# Designing a minibinder against HmuV

The target is the hemin import ATP-binding protein HmuV from Piscirickettsiaceae.

Target sequence: MNRIQCRNLGFNVDKKQLLQDVTADFVGGQVNVILGQNGAGKSTLLKLLAKSLHSSSGSIQWQGQSLQAISLPQLALQRAVVEQQQAMQFDFSVRQLASLGLEIQFGSELLEAYQHSADFDGLLYEILRVCDLTDFAERSVLSLSGGEFKRAHLARALAQIWPVEQVQQESPDFSGKWLLLDEWNAALDMRHQQCFALLLREWCRQGLGVIMVLHDLPLAQQLADRVLLLKDGAVFAEGGAQNVLQQQTLEQGLQMQLQSVTQNGKAYFLPKF

Starting binder sequence: GLKEQILRVVEEIKANPDQLEGARQAVLGLRHLSLQAGNKRGVKMTEEFMDIVVDFFEEKISFDELSERAEELVREN

Backbone model:
């Protein structure tokens, strides 16, 4: 089964319960969106799914296997994470940063043999090209704008899960691969947000599972196949996007007033001022 | 140098003990630099350091044990 499943998931820091009894499914080949107010537990949940944190109670199953039984090296070949903030930086070029993603797929002995090969270079170029970074390849990541920096880390994450064993295919097959994104659209201009949203949708059609934290409701409404709406560390609503992304549900779960704009028979929600 | 950078990563882990992805990226960065320099001992050192870091984030060892093993790794190389 191509799913990540939470069952009665809880997480505490000291005596504070940050997540409480979270039961939810995330479906591969689909865009799964986590919504909620700040402090609702969205980033904490994403870290638990990535095995960056360990739950206090409950369980996570990853493709039918207990997450606890999957080693971090094995997991790194199945999923990549782009966090809201990047803690550590080296003075790498954009090319070098993306190369780190691809290099995680190889042991050092294989890298000594393959890192200068035309095949390795070709894969790296393709990854930079789809992220619109070929003109920036030799630029220092320390010199980038926030949007350029985010694109470089998306390239690194994509390289980590790129199906390198299928080099002869014109389209990558991302079956069994997952991308976990914490506000990936922050700091990107609208053109790049559009470009990456379309790529993510295409890669989901090619098997990629995507779990993302968003705050932009119209973007969530256009991208999401499934939605988990968190409130105060618990599941407020979960399911198909069309069922969860309803005005009353969103107003109650996000504790805000919304107005709607109808386009082609579909209502989009904006904050009411 | 490499030894100094390994110990710096240990300090960053202390400050940010829930930043698995950042810690892994830092160690992979050190491996990449060692590979580019042809420093085969450094490549092995960074792979051993990665094992220590992974053990910490899998909760197999404490931070104090991570720090001790990292210092020993640096001292022996």
């Amino acid at each position: 089964m191509n799913r990540i499943q939470c069952r009665n998931l809880g997480f505490n820091v000291d005596k504070k319960q940050l997540l409480q009894d979270v039961t939810a499914d995330f479906v591969g080949g689909q865009v799964n969106v986590i919504l909620g107010q700040n402090g609702a537990g969205k980033s904490t949940l994403l870290k638990l799914l990535a095995k960056s944190l360990h739950s206090s109670s409950g369980s996570i199953q990853w493709q039918g296997q207990s997450l606890q039984a999957i080693s971090l090296p094995q997991l790194a070949l199945q999923r990549a994470v782009v966090e809201q903030q990047q803690a550590m930086q080296f003075d790498f070029s954009v090319r070098q940063l993306a190369s780190l993603g691809l290099e995680i797929q190889f042991g050092s002995e294989l890298l000594e043999a393959y890192q200068h090969s035309a095949d390795f270079d070709g894969l790296l170029y393709e990854i930079l090209r789809v992220c619109d970074l070929t003109d920036f390849a030799e630029r220092s990541v320390l010199s980038l704008s926030g949007g350029e920096f985010k694109r470089a880390h998306l390239a690194r994450a994509l390289a980590q899960i790129w199906p390198v064993e299928q080099v002869q295919q014109e389209s990558p097959d991302f079956s069994g691969k997952w991308l976990l994104l914490d506000e990936w659209n922050a700091a990107l201009d609208m053109r790049h947000q559009q470009c990456f949203a379309l790529l993510l949708r295409e890669w989901c059609r090619q098997g990629l599972g995507v779990i993302m934290v968003l705050h932009d409701l119209p973007l969530a409404q256009q991208l999401a196949d499934r939605v988990l709406l968190l409130k105060d560390g618990a599941v407020f609503a979960e399911g198909g996007a069309q069922n969860v992304l309803q005005q009353q549900t969103l107003e109650q779960g996000l504790q805000m007033q919304l107005q709607s704009v109808t386009q082609n028979g579909k209502a989009y929600f904006l904050p009411k001022f | 140098g490499l030894k100094e950078q390994i110990l710096r990563v240990v300090e960053e882990i202390k400050a940010n003990p829930d930043q698995l992805e950042g810690a892994r990226q830092a160690v992979l960065g050190l491996r990449h630099l060692s590979l580019q320099a042809g420093n085969k001992r450094g490549v092995k050192m960074t792979e051993e350091f990665m094992d220590i870091v992974v053990d910490f984030f899998e909760e197999k060892i404490s931070f104090d044990e991570l720090s001790e093993r990292a210092e020993e790794l640096v001292r022996e190389n």

Every structure and outcome below comes from computation, not from measurement in an assay.

## Around target M88, F90 and R79

The first variant carries E12I in helix 1 of the binder, where E12 rests against target M88. The replacement has essentially no effect on predicted binding. I12 lies against the same methionine, which suggests that this contact does not depend on charge. The starting design remains the parent sequence, the best so far and the basis of the next variant.

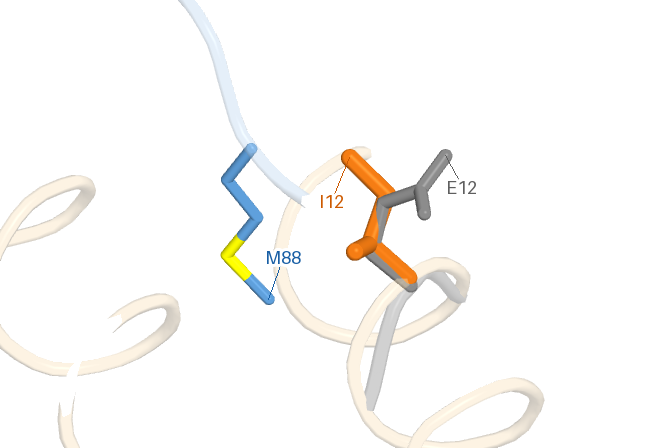
Binder E12I beside target M88, with the old side chain in gray, the new one in orange and the target in blue. These views use one predicted model apiece and draw its polar contacts as dashes; the text goes by what most predictions agree on, which may be fewer bonds.

The next variant combines E21R and L30I in helix 2. Binder E21 forms a salt bridge with target R79 and touches V81 and E83, while binder L30 leans on target F90. By the model's reckoning, this is a far weaker binder than the parent sequence. It cannot be placed reliably on the target. Repulsion between the new arginine and target R79 is plausible, but the branched isoleucine may also contribute.

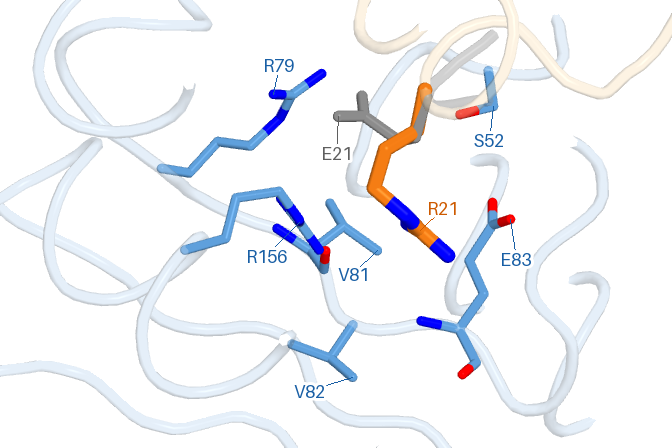
E21R near target R79, V81 and E83, with the variant laid onto the earlier design's pose.

L30E puts a carboxylate in place of the leucine that meets target F90. Once it is introduced, the design is predicted to bind more weakly. E30 only grazes the ring, and a new contact between binder R8 and target F90 does not make up the difference. A charged group is probably a poor substitute for leucine on this nonpolar surface.

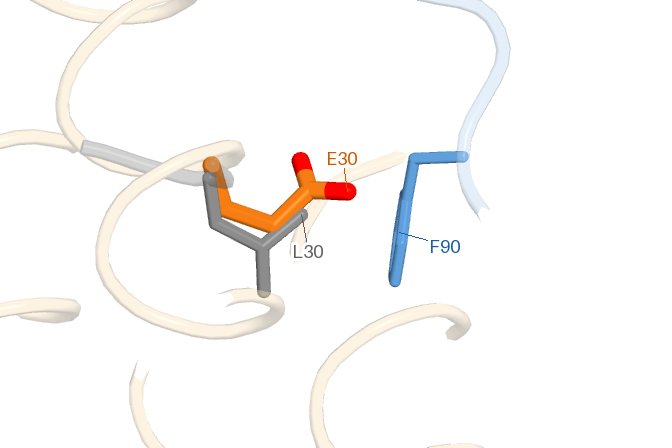
Binder L30E beside target F90.

## Around target K47, H54 and E103

D18H and R31H are made together. Binder D18 pairs with target K47 and touches L53, and binder R31 hydrogen-bonds to the backbone of target E103 and F106. Introducing the histidines greatly decreases the predicted affinity, and no dependable binding arrangement emerges. Histidine lacks both the negative charge of aspartate and the reach of arginine, so either replacement could be responsible.

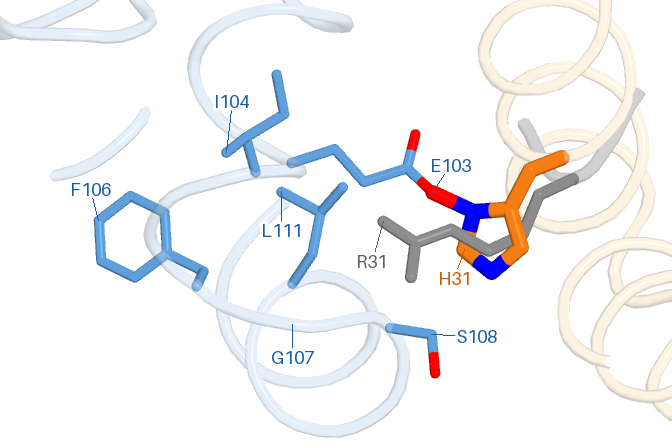
Binder R31H near target E103, F106 and S108.

Another variant pairs L35R with E59Q. Binder L35, in helix 2, touches target L111, and binder E59, in a loop, touches target H54. Computed affinity increases relative to the parent sequence, and both replacements are carried forward.

R35 forms a salt bridge with target E103, as does binder R31 now, while Q59 stays against target H54. Binder V9 also reaches target M88, although hydrogen bonds to the backbone of target F106 and S108 disappear. Charge pairing at E103 is a likely explanation, but its share cannot be separated from that of E59Q.

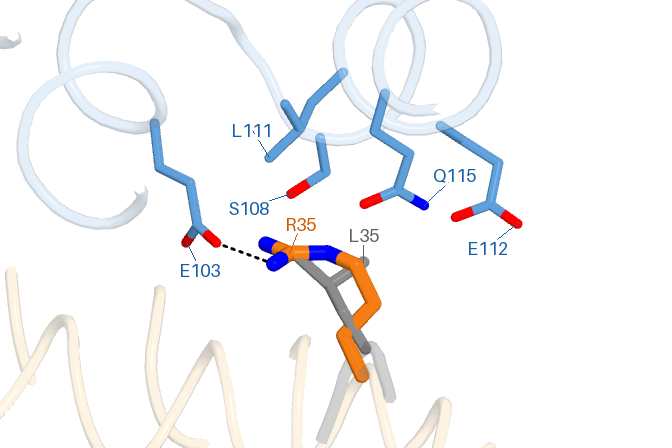
Binder L35R near target E103, S108 and L111.

R35Q and E47Y alter the arginine now paired with target E103 and the helix 3 glutamate that hydrogen-bonds to target S108. This variant is predicted to be a much weaker binder than the new parent sequence. Q35 makes no lasting contact, whereas Y47 keeps a hydrogen bond to S108 and lies against it. The lost salt bridge is the likelier cause, though the bulky tyrosine may matter too.

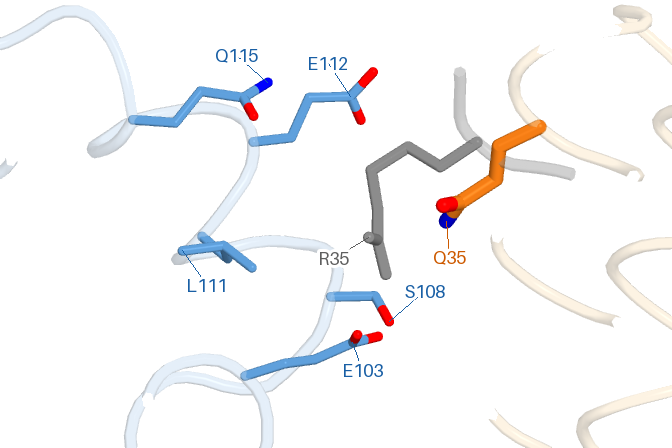
Binder R35Q near target E103, S108 and L111.

## Target M88 and the surface around H54 and L72

E12I is now made in the current parent sequence, where binder E12 only brushes target A87 and M88. It has no appreciable effect on modelled binding and is not kept. I12 sits more fully against both residues, so extra nonpolar contact here seems to be worth little.

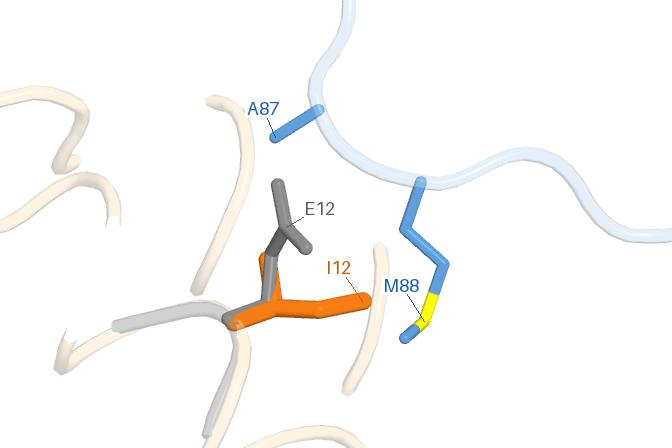
Binder E12I beside target A87 and M88.

E12L changes the same lightly engaged position and comes with E58L. Binder E58, in helix 3, lies against target L72 and hydrogen-bonds to its backbone. The model rates the variant far below the parent sequence.

L12 touches target M88 and L58 touches target H54 and L72, but the hydrogen bond to L72 is gone, as is the one from the backbone of binder F57 to target H54. Since position 12 tolerates the similar isoleucine, suspicion falls on E58L: a leucine side chain cannot accept a hydrogen bond.

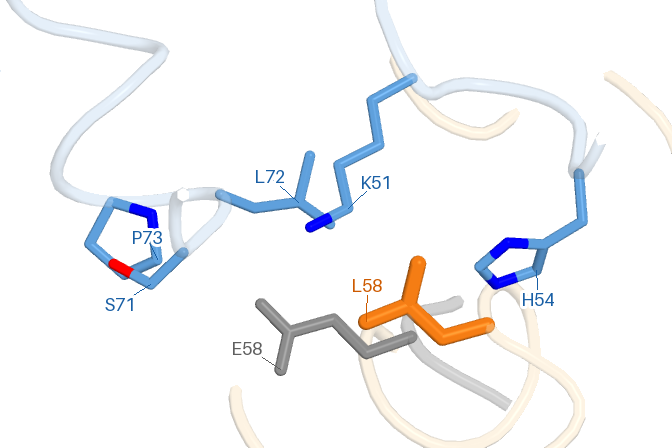
Binder E58L near target H54, L72 and P73.

L20E replaces a helix 2 leucine nestled against target S52 and L72. With this change, the design becomes a weaker binder in the prediction. E20 keeps those contacts and adds a salt bridge with target R79, while binder V54 loses touch with target L72. The new ion pair may not repay the cost of stripping water from a carboxylate beside a nonpolar residue.

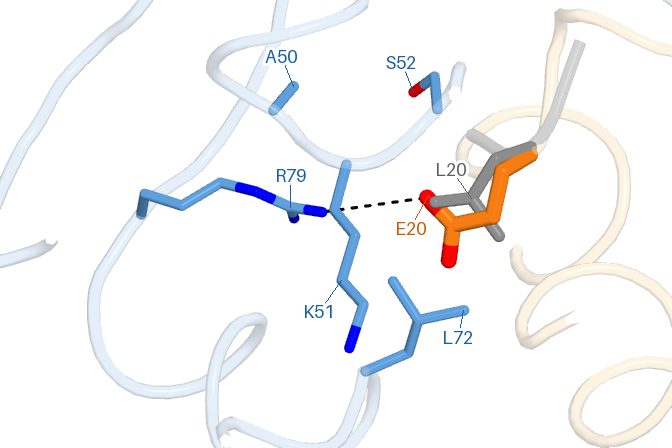
Binder L20E near target S52, L72 and R79.

F57E changes a helix 3 residue whose backbone hydrogen-bonds to target H54. Introducing it sharply decreases the expected affinity, and the model finds no trustworthy placement for the binder. Glutamate could make the same backbone bond, so that contact does not explain the result. The phenyl ring may instead support the binder's own fold.

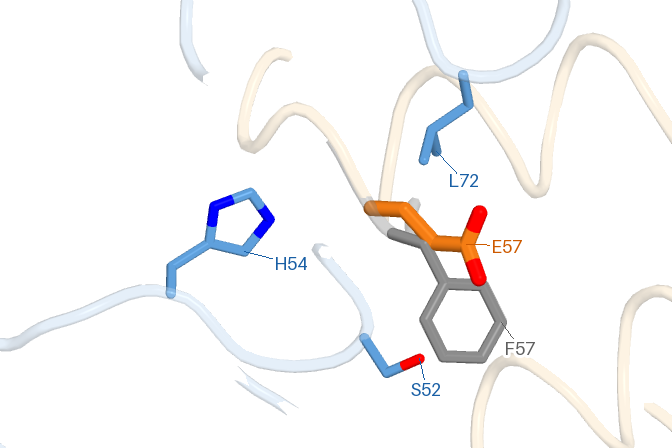
Binder F57E near target S52, H54 and L72.

## Helices 2 and 3 along target F92, E103 and L72

G29A is combined with E58L. Binder G29 skims target F92 and L100, and binder E58 holds the backbone of target L72. Predicted affinity falls far below that of the parent sequence.

A29 settles against target F90 and F92, but L58 makes only glancing contact with target K51 and H54. Hydrogen bonds from binder Q36 to target Q96 and from binder E47 to target S108 also vanish. Both variants containing E58L fare badly, which points to the glutamate's importance, although neither tests it alone.

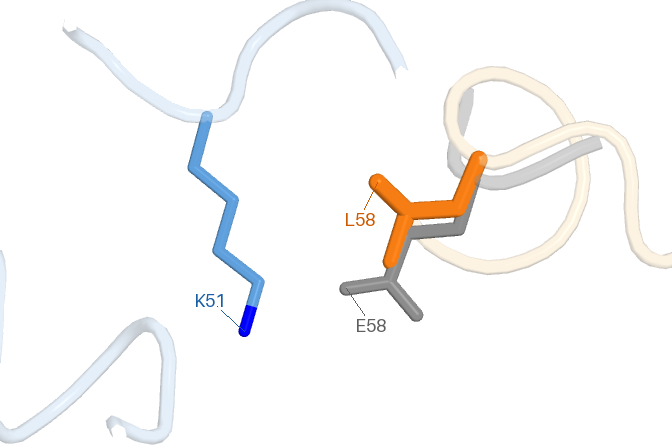
E58L near target K51, with the old binder laid onto the new pose.

H32N and V54A both shrink side chains. Binder H32 lies against target L100 and E103 and hydrogen-bonds to the latter, while binder V54 touches target L72. The variant is computed to be a far weaker binder than the parent sequence. N32 retains the hydrogen bond and the L100 contact but fits less closely against E103, and A54 scarcely reaches L72. Looser packing at either site could account for the loss.

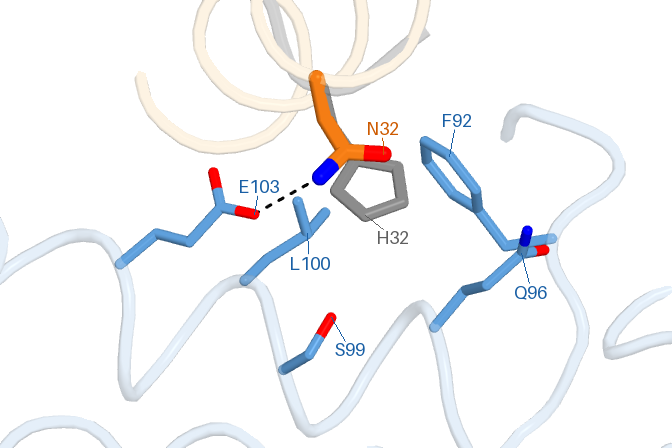
Binder H32N near target F92, L100 and E103.

R31I replaces the binder arginine that both forms a salt bridge with target E103 and hydrogen-bonds to its backbone. The replacement weakens predicted binding. I31 has no persistent partner on the target, and binder Q36 loses its hydrogen bond to target Q96, although binder R35 gains one to target S108. The position appears to call for a long, positively charged hydrogen-bond donor, which isoleucine cannot imitate.

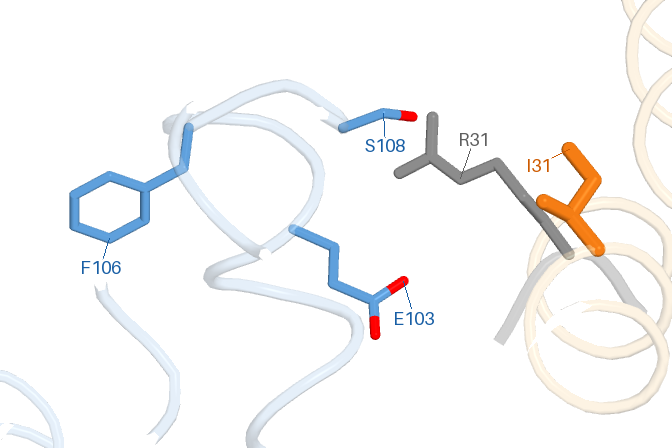
Binder R31I near target E103, F106 and S108.

H32T changes the binder histidine beside target L100 and E103, and comes with F57Y at the residue whose backbone bonds to target H54. In the model's estimation, the variant binds much more weakly than the parent sequence. Both positions keep their hydrogen bonds, but T32 no longer presses against target L100 or E103. As with asparagine, a hydrogen bond may be insufficient without the histidine ring, though the added hydroxyl of Y57 could also be costly.

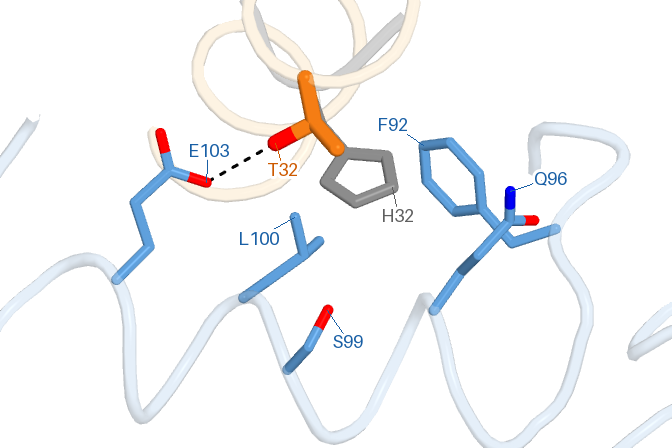
Binder H32T near target F92, L100 and E103.

## Around target P73, A76 and R79

Q19T and R24K alter two lightly engaged residues. Binder Q19, in a loop, brushes target K47, E83, Q85 and A87, and binder R24, in helix 2, just reaches target L72, P73 and A76. Once both are introduced, the design is expected to be a far weaker binder.

T19 makes no consistent contact, and K24 places its positive charge close to target R79. Binder Q25 gains a hydrogen bond to target Q86. Repulsion from R79 is a reasonable explanation for the loss, but threonine could also disturb the loop.

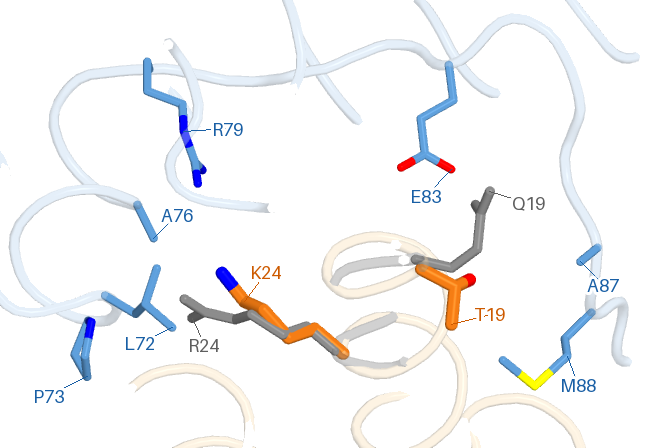
Binder R24K and Q19T near target L72, R79, E83 and A87.

R24M puts a neutral, flexible side chain in place of the arginine that grazes target L72, P73 and A76. Introducing it increases the predicted affinity, and the replacement is kept.

M24 itself makes no sustained contact with the target, so direct packing does not explain the gain. Binder E21 regains its contact with target E83, while binder V9 leaves target M88 and binder R31 loses its salt bridge with target E103. Removing a positive charge from the neighborhood of target R79 may be what helps, a reading that also fits the lysine variant.

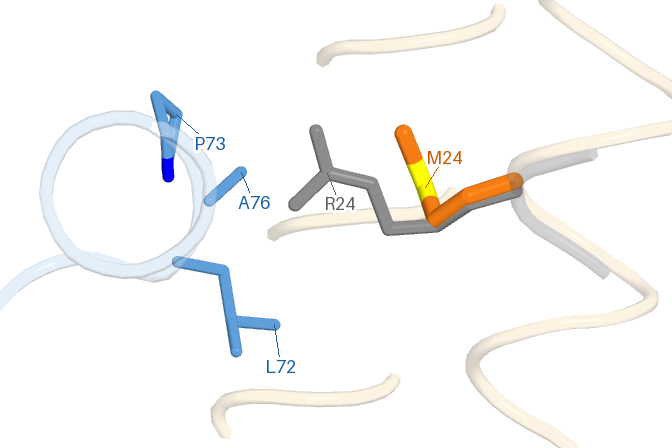
Binder R24M near target L72, P73 and A76.

## The whole interface

The best design overall carries L35R, E59Q and R24M. It is predicted to bind better than the starting design, and its interface is modelled with confidence.

Final binder sequence: GLKEQILRVVEEIKANPDQLEGAMQAVLGLRHLSRQAGNKRGVKMTEEFMDIVVDFFEQKISFDELSERAEELVREN

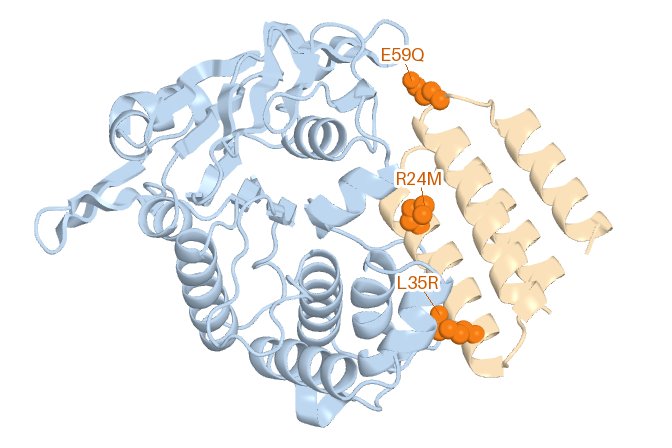
The final complex, with the target in pale blue, the binder in pale orange and the side chains introduced by R24M, L35R and E59Q as orange spheres.

The predictions favor a binder whose helix 2 carries most of the interface and matches the target's chemistry patch by patch. Nonpolar side chains suit binder position 20, against target L72, and position 30, against target F90. Glutamate is unfavorable at either, even when it gains a salt bridge. Around target E103, the preference is for binder arginines at 31 and 35 and histidine at 32, with the most direct evidence for R31. At binder position 24, neutral methionine is preferred to a positive charge.

Variants with paired replacements suggest, less firmly, keeping acidic binder residues at 18 and 21, opposite target K47 and R79. They also argue for retaining binder V54 against target L72 and a hydrogen-bond acceptor such as E58 for that residue's backbone. Binder position 57 is best left as phenylalanine, whereas position 12 accepts glutamate or isoleucine about equally. The changes to avoid, according to the predictions, are placing carboxylates on nonpolar patches, bringing positive charge near target R79, and shortening the side chains that surround target E103.